Designing a minibinder against a Brevibacillus peptidase C39-like domain

The target is a peptidase C39-like domain-containing protein from Brevibacillus, and the sequence used may be just one domain of it. The site combines an acidic helix face with neighboring loops that offer backbone hydrogen bonds and a tryptophan.

Target sequence: MARKTFSRNLRVEYFGQGDSPWGSRKTSCKDTMRSEGCIITSVAMIFKKYGDSVDPGILLDDMQPKDCPFDWWVAASVYNHTYEGKTSGTFKQLRDEIFDLVYDQRIPIMLRVPNHTVVAVGFQGTLSVDEDGNPNYNEITPSMILVNDPGKASNKTLQDVIDQRGDFEYYNYYTE

Starting binder, 78 residues: QAATDAAFRRLEAEARASGSDPRFFRFLRFRYRSGKRQREQSDDDPRNRRNAEAKLEQVRRTVERLPPDQQRILEHLF

Predicted complex (target, then binder):
Amino acid sequence: MARKTFSRNLRVEYFGQGDSPWGSRKTSCKDTMRSEGCIITSVAMIFKKYGDSVDPGILLDDMQPKDCPFDWWVAASVYNHTYEGKTSGTFKQLRDEIFDLVYDQRIPIMLRVPNHTVVAVGFQGTLSVDEDGNPNYNEITPSMILVNDPGKASNKTLQDVIDQRGDFEYYNYYTE
Amino acid sequence: QAATDAAFRRLEAEARASGSDPRFFRFLRFRYRSGKRQREQSDDDPRNRRNAEAKLEQVRRTVERLPPDQQRILEHLF
């Protein structure tokens, strides 16, 4: 069976949730961006990719008091994007959809693990293909999903995030 | 569900065989699947259910704009 390397980089600028100047700022839940700002920071990375003049500190300001608990619909309204909802399941159940969104549609999406959210920003892996070049989705692993982890810049793949935090729980995303 | 997936996969294969890009129907299949799952998984916030219903309605409207032969393959499964 033929094999093909699938490589995609969505060029999403990295923000760390603990970076200056926002890292020590408190959310409406009364803890710091460094300790609980993963969602705010992940959404800021996505909105920055969509062309908005935003960083985690600006988004924190714009969202208050809906920055925590984070209100997905308020964020979409403020920046004029569409929130596409949460889809829960195991990685094995959802990896084909994740590949389609990130690789085929070139959409950065958010990936949830226990108590943490990261941004899928690309794909890198070699997969079996059929005669038409279609990938065998069953071969996709979390190590092939490239991420921006707002909590740990050295985490490069979803597998790194899973190793630190636990198993994948759901994805959600905005469309531009 | 299995019949619905088979209908979408048929349209993907027909696009591929004619030299067309199957990604339109693949995206539509995954969007339908995601919307159905979101509706089944709706939580306490009614906005989540409305979001899921809007996604499924978008798929329905997209199917309604397809050529009659393609529409027929998908419409009877909704």

All structures and binding outcomes here are computed, and none has been measured.

The binder's helix 2 runs along the target's acidic D96, E97 and D100 and on to its loop from Y83 to S88. Helix 3 meets the same loop and the target's D71 and W73, while helix 1 reaches the target's D132. Each variant is made from the running best, initially the starting binder, and its changes carry forward only if it ranks higher.

In this binder, R16G+R33H is predicted to reduce binding. R16 in helix 1 forms a salt bridge with the target's D132, and glycine has no side chain to replace it. R33 in helix 2 bridges the target's D96 and E97 and hydrogen bonds to its Q93 backbone, whereas the shorter, mostly neutral histidine only grazes E97. Either loss of charge pairing could be responsible.

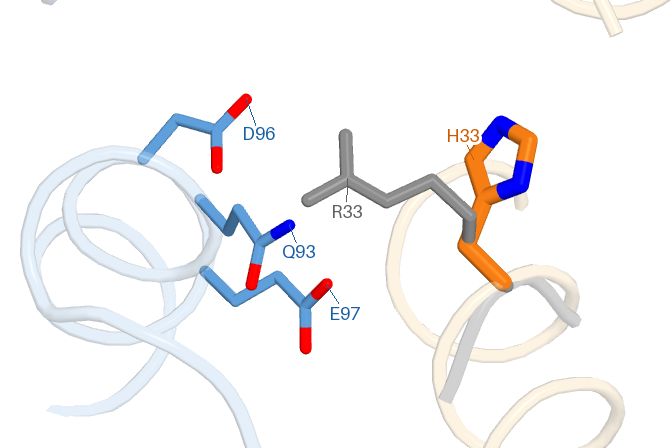
R33H beside the target's Q93, D96 and E97, with the old side chain gray, the new one orange and target residues blue. Dashes in these pictures mark polar contacts in a single prediction; the discussion ignores those that don't recur across predictions.

When R31W is applied, modelled contact with the target weakens sharply. R31 in helix 2 pairs with the target's E84 and hydrogen bonds to its Y173, while tryptophan hardly reaches E84. The binder's F30 also slips off the target's D96 and D100 toward L101. A bulky, uncharged ring seems a poor substitute for arginine in this polar spot.

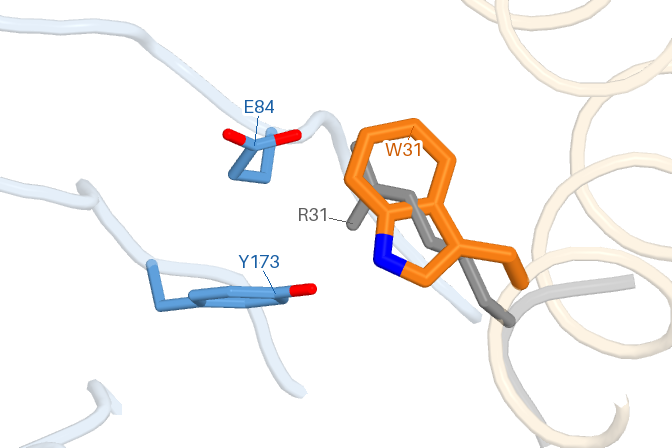
R31W with the target's E84 and Y173.

Carrying R47E+N51D, the binder is predicted to be much weaker than the running best. In helix 3, R47 pairs with the target's D71 and lies against W73, and N51 hydrogen bonds to the target's W73 and Y83 backbone. The variant has no reliable placement, so its contacts cannot be read. Adding negative charges near the target's D71 and E84 plausibly causes repulsion.

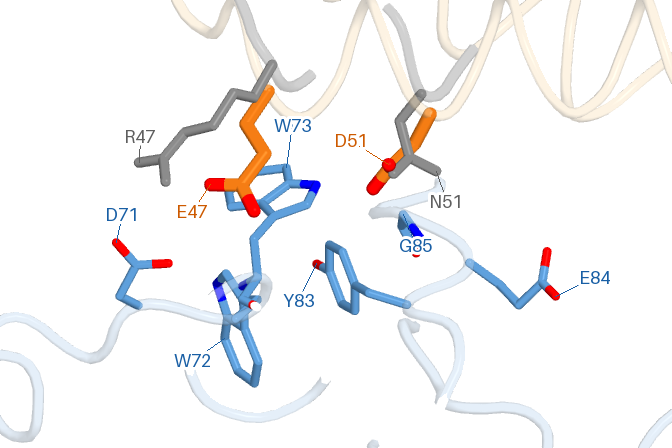
R47E+N51D, overlaid on the earlier design's pose, with the target's D71, W73, Y83 and E84.

Following Q41N+N51H, computed affinity falls below that of the running best. Q41 in helix 2 rests on the target's S88 and hydrogen bonds to its backbone, but asparagine, one carbon shorter, makes no lasting contact. H51 trades the asparagine's hydrogen bonds for packing on the target's W73 and E84 and a bond to the E84 backbone. Lost reach at 41 is a reasonable suspect, though the changes are not separated.

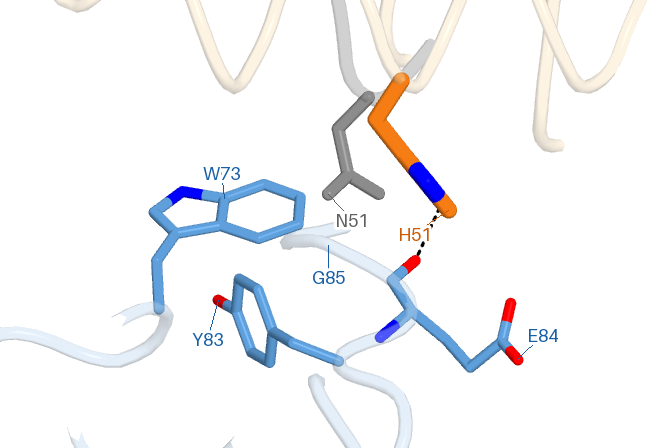
N51H among the target's W73, Y83, E84 and G85.

For N48Q+K55R, the predicted verdict on binding is favorable. Both sit in helix 3. R55 keeps the lysine's hydrogen bond to the target's E84 backbone and adds a salt bridge with E84 and a hydrogen bond to Y173, which suits arginine's broad, donor-rich tip. Q48 swaps packing on the target's W73 for light contact with W73, Y83, G85 and K86. The arginine looks like the more useful change despite some lost helix 2 contacts, but neither is tested alone. Both enter the running best.

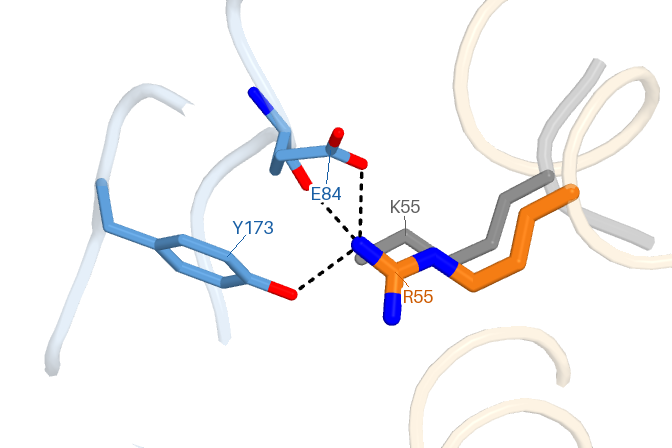
K55R with the target's E84 and Y173.

The modelled grip of the Q38F+Q41M variant loosens greatly. These helix 2 glutamines hold the target's loop, Q38 through hydrogen bonds to the E84 backbone and T87, and Q41 through the S88 backbone. No dependable pose emerges for the variant. Neither new side chain can donate a hydrogen bond, so the loop probably loses partners it needs.

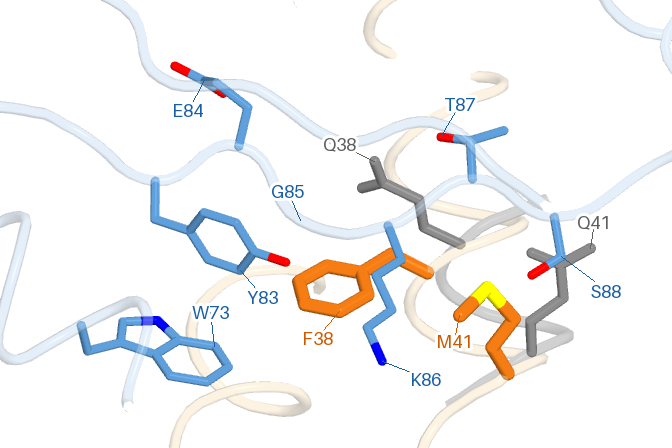
Q38F+Q41M beside the target's loop from Y83 to S88 and its W73.

R26H+F30Y lowers predicted binding. In the running best, R26 of helix 2 forms a salt bridge with the target's D104, which histidine replaces with hydrogen bonds to D100 and D104. F30 lies against the target's E97 and L101, while tyrosine lies along D96, E97 and D100 and hydrogen bonds to D96. The new bonds may not repay the lost charge pair and leucine contact.

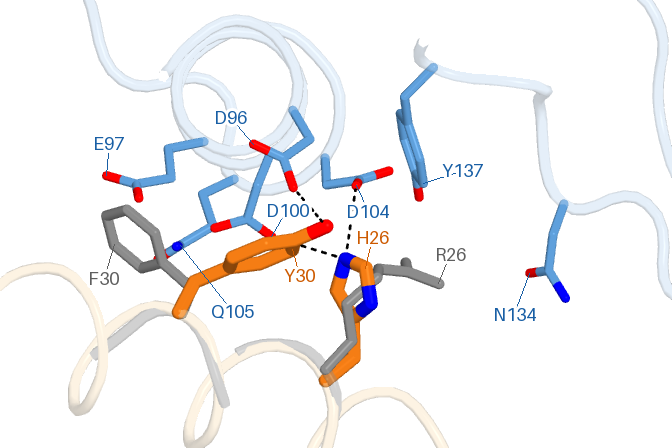
R26H+F30Y with the target's D96, E97, D100 and D104.

With E12W applied, contact with the target should weaken considerably. E12 in helix 1 has no stable contact, and tryptophan settles against the target's D132 and N134. Meanwhile the binder's R16 stops packing on D132, and its N51 loses the hydrogen bond to the target's W73. The added contact appears to come at the expense of existing ones.

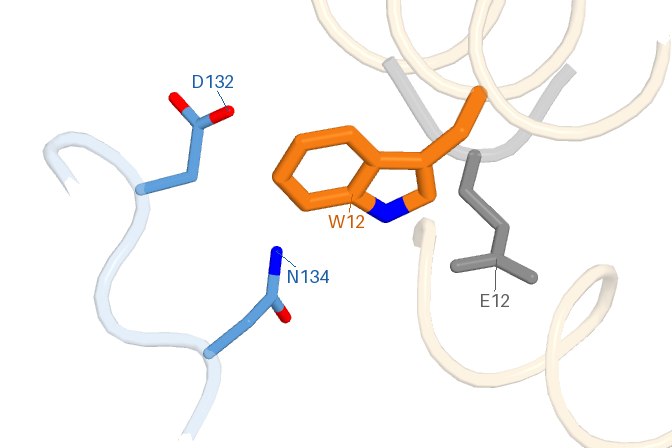
E12W next to the target's D132 and N134.

Carrying Q48T, the binder is expected to be far weaker than the running best. Q48 only brushes the target's W73 and nearby loop, and threonine packs against W73. However, the binder's N51 loses its hydrogen bonds to the target's W73 and Y83, and R55 loses its bond to the target's Y173. Threonine branches close to the backbone and is a poorer helix former, so it may shift how helix 3 sits.

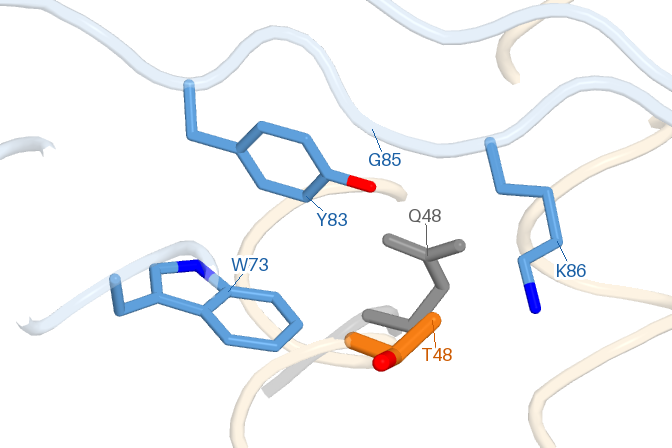
Q48T with the target's W73, Y83, G85 and K86.

Relative to the running best, predicted affinity decreases after R23T. R23 in helix 2 only skims the target's D104, and threonine only skims its Q105, so direct contacts explain little. Losing a positive charge near an acidic surface is one possible cause.

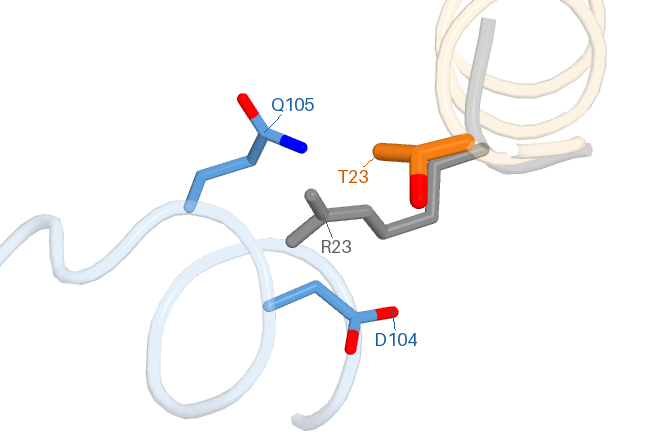
R23T near the target's D104 and Q105.

Looking at S34T+R47H, the computed verdict is strongly unfavorable. S34 in helix 2 sits lightly among the target's T87, E97 and Y171, and the larger threonine presses on E97. H47 stays on the target's W73 and hydrogen bonds to it, but gives up the salt bridge with D71. The binder's N51 also loses its hydrogen bonds. Crowding at 34 and lost charge at 47 are both plausible causes.

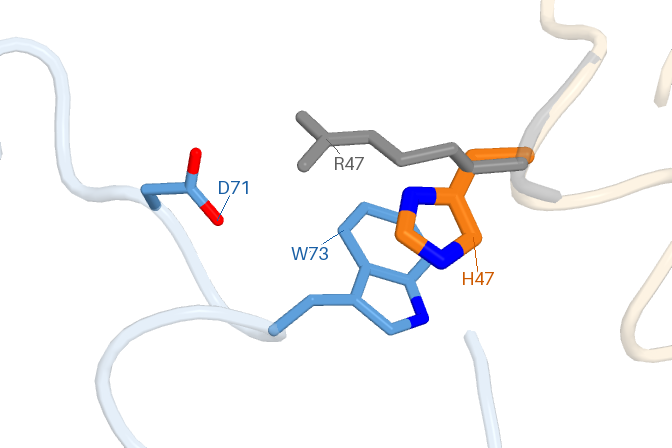
R47H with the target's D71 and W73.

The grip of the F27I variant is predicted to tighten. F27 in helix 2 lies against the target's D104 and Q105, and isoleucine keeps only Q105. Elsewhere, the binder's F30 gains packing on the target's Y137, R37 gains a hydrogen bond to the target's S88 backbone, and Q38 gains packing on the target's K86. The smaller side chain may let the whole helix seat better. F27I joins N48Q and K55R in the running best.

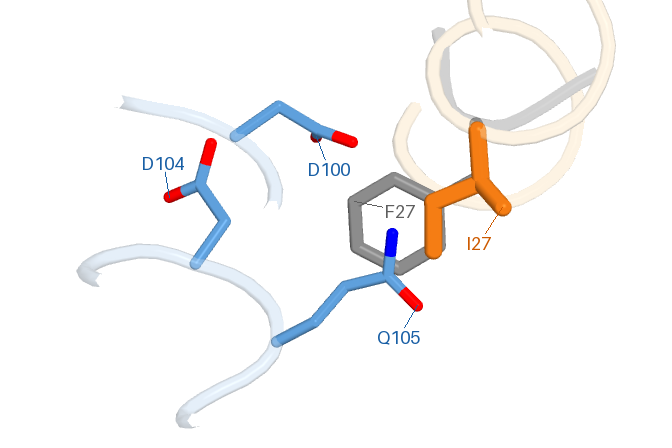
F27I beside the target's D100, D104 and Q105.

In this binder, E12W+S34V greatly reduces modelled binding. W12, like the glutamate, finds no lasting contact. V34 presses on the target's E97, as threonine did, and the binder's I27 comes off the target's Q105 while F30 comes off D96 and Y137. Branching at 34 may displace helix 2, but E12W was already costly in an earlier background.

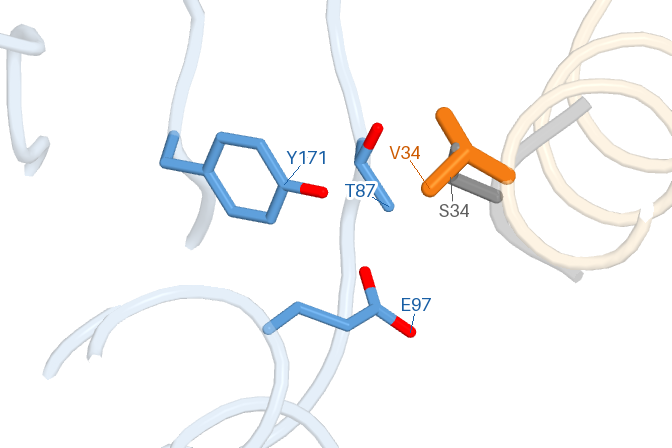
S34V among the target's T87, E97 and Y171.

When E12W is applied alone to the current running best, contact with the target should weaken markedly. The tryptophan reaches the target's N134, but the binder's F30 leaves the target's D96 and Y137, and R31 loses its salt bridge with the target's E84. New salt bridges from the binder's R29 and R37 to the acidic helix apparently do not compensate. The valine is therefore not needed to explain the previous loss.

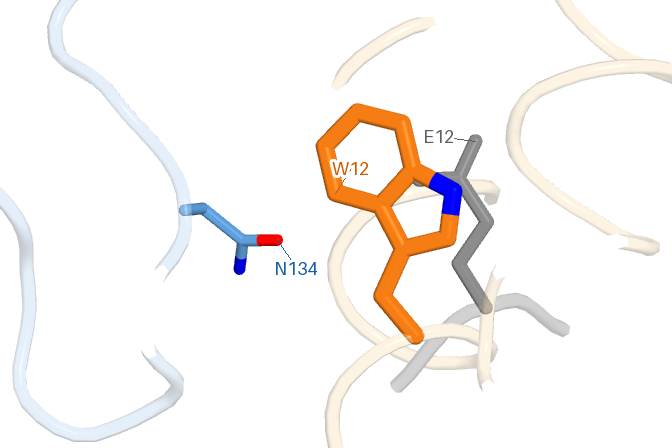
E12W beside the target's N134.

Carrying E12W+N51V, the binder is probably weaker than the running best, going by the prediction. W12 again rests on the target's N134, and the binder's F30 again leaves the target's D96 and Y137. V51 gives up the asparagine's hydrogen bonds but packs on the target's W73 and E84. The drop is smaller than with E12W alone, which suggests that nonpolar packing can serve at 51, at least in this background.

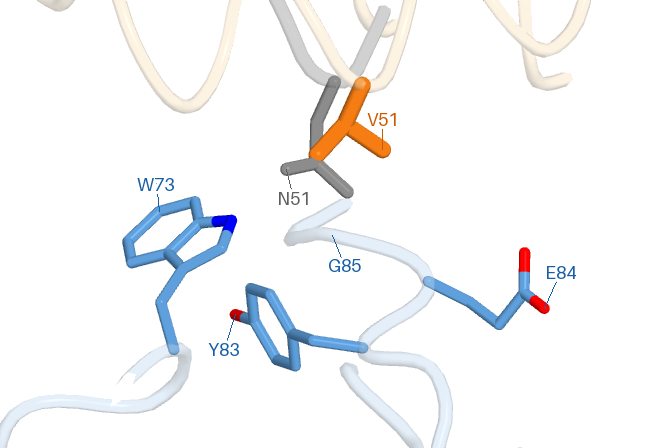
N51V with the target's W73, Y83, E84 and G85.

Expected affinity following I27L+F30M falls far below the running best. Leucine keeps the contact with the target's Q105. Methionine still lies along the target's D96, E97 and D100 but misses Y137, and the binder's R37 loses its bond to the target's S88 backbone. A flexible chain may fill this spot less well than a flat ring, although the leucine could also contribute.

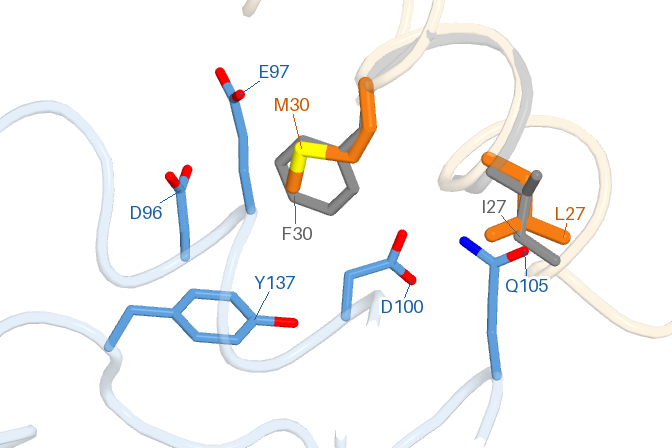
I27L+F30M with the target's D96, E97, D100, Q105 and Y137.

For R37Y+R55H, the predicted verdict is heavily unfavorable. Y37 in helix 2 preserves the arginine's packing on the target's T87 and L94 but not its bond to the S88 backbone. H55 still hydrogen bonds to the target's E84, yet loses the salt bridge and the bond to Y173. The binder's I27, F30 and Q41 also shed contacts. Both rings seem to reproduce only part of what arginine does.

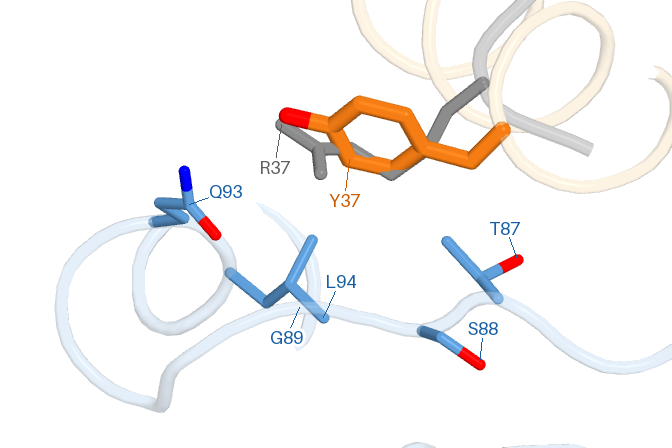
R37Y with the target's T87, S88 and L94.

The best design overall carries F27I+N48Q+K55R. It is predicted to bind better than the starting binder, with a confidently modelled interface.

Final sequence: QAATDAAFRRLEAEARASGSDPRFFRILRFRYRSGKRQREQSDDDPRQRRNAEARLEQVRRTVERLPPDQQRILEHLF

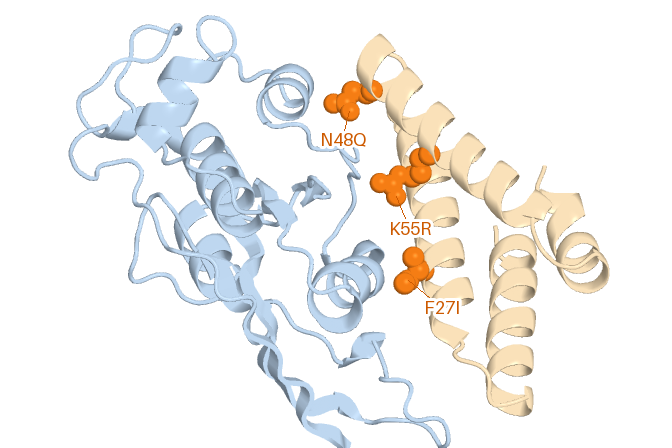
The final complex, with the target pale blue, the binder pale orange and the side chains that differ from the start as orange spheres.

For this target, the predictions favor arginines facing the acidic residues: binder R16 at the target's D132, R33 at D96 and E97, R31 and R55 at E84, and R47 at D71. R31 has the most direct support, since the others change only in pairs. Keeping the binder's R23 is favored too. Along the target's loop, the preference is for long hydrogen bond donors, namely the binder's R37, Q38 and Q41.

On helix 2, the preferred packing comes from isoleucine at 27 against the target's Q105 and phenylalanine at 30 against its acidic helix and Y137, with a small serine at 34. On helix 3, Q48 and N51 lie against the target's W73, though 51 may tolerate a nonpolar residue. The predictions argue against tryptophan at binder positions 12 and 31 and threonine at 48. From paired changes, they also discourage acids facing the target's D71 and E84, histidine in place of the interface arginines, and hydrophobic replacements for the glutamines that hold the loop.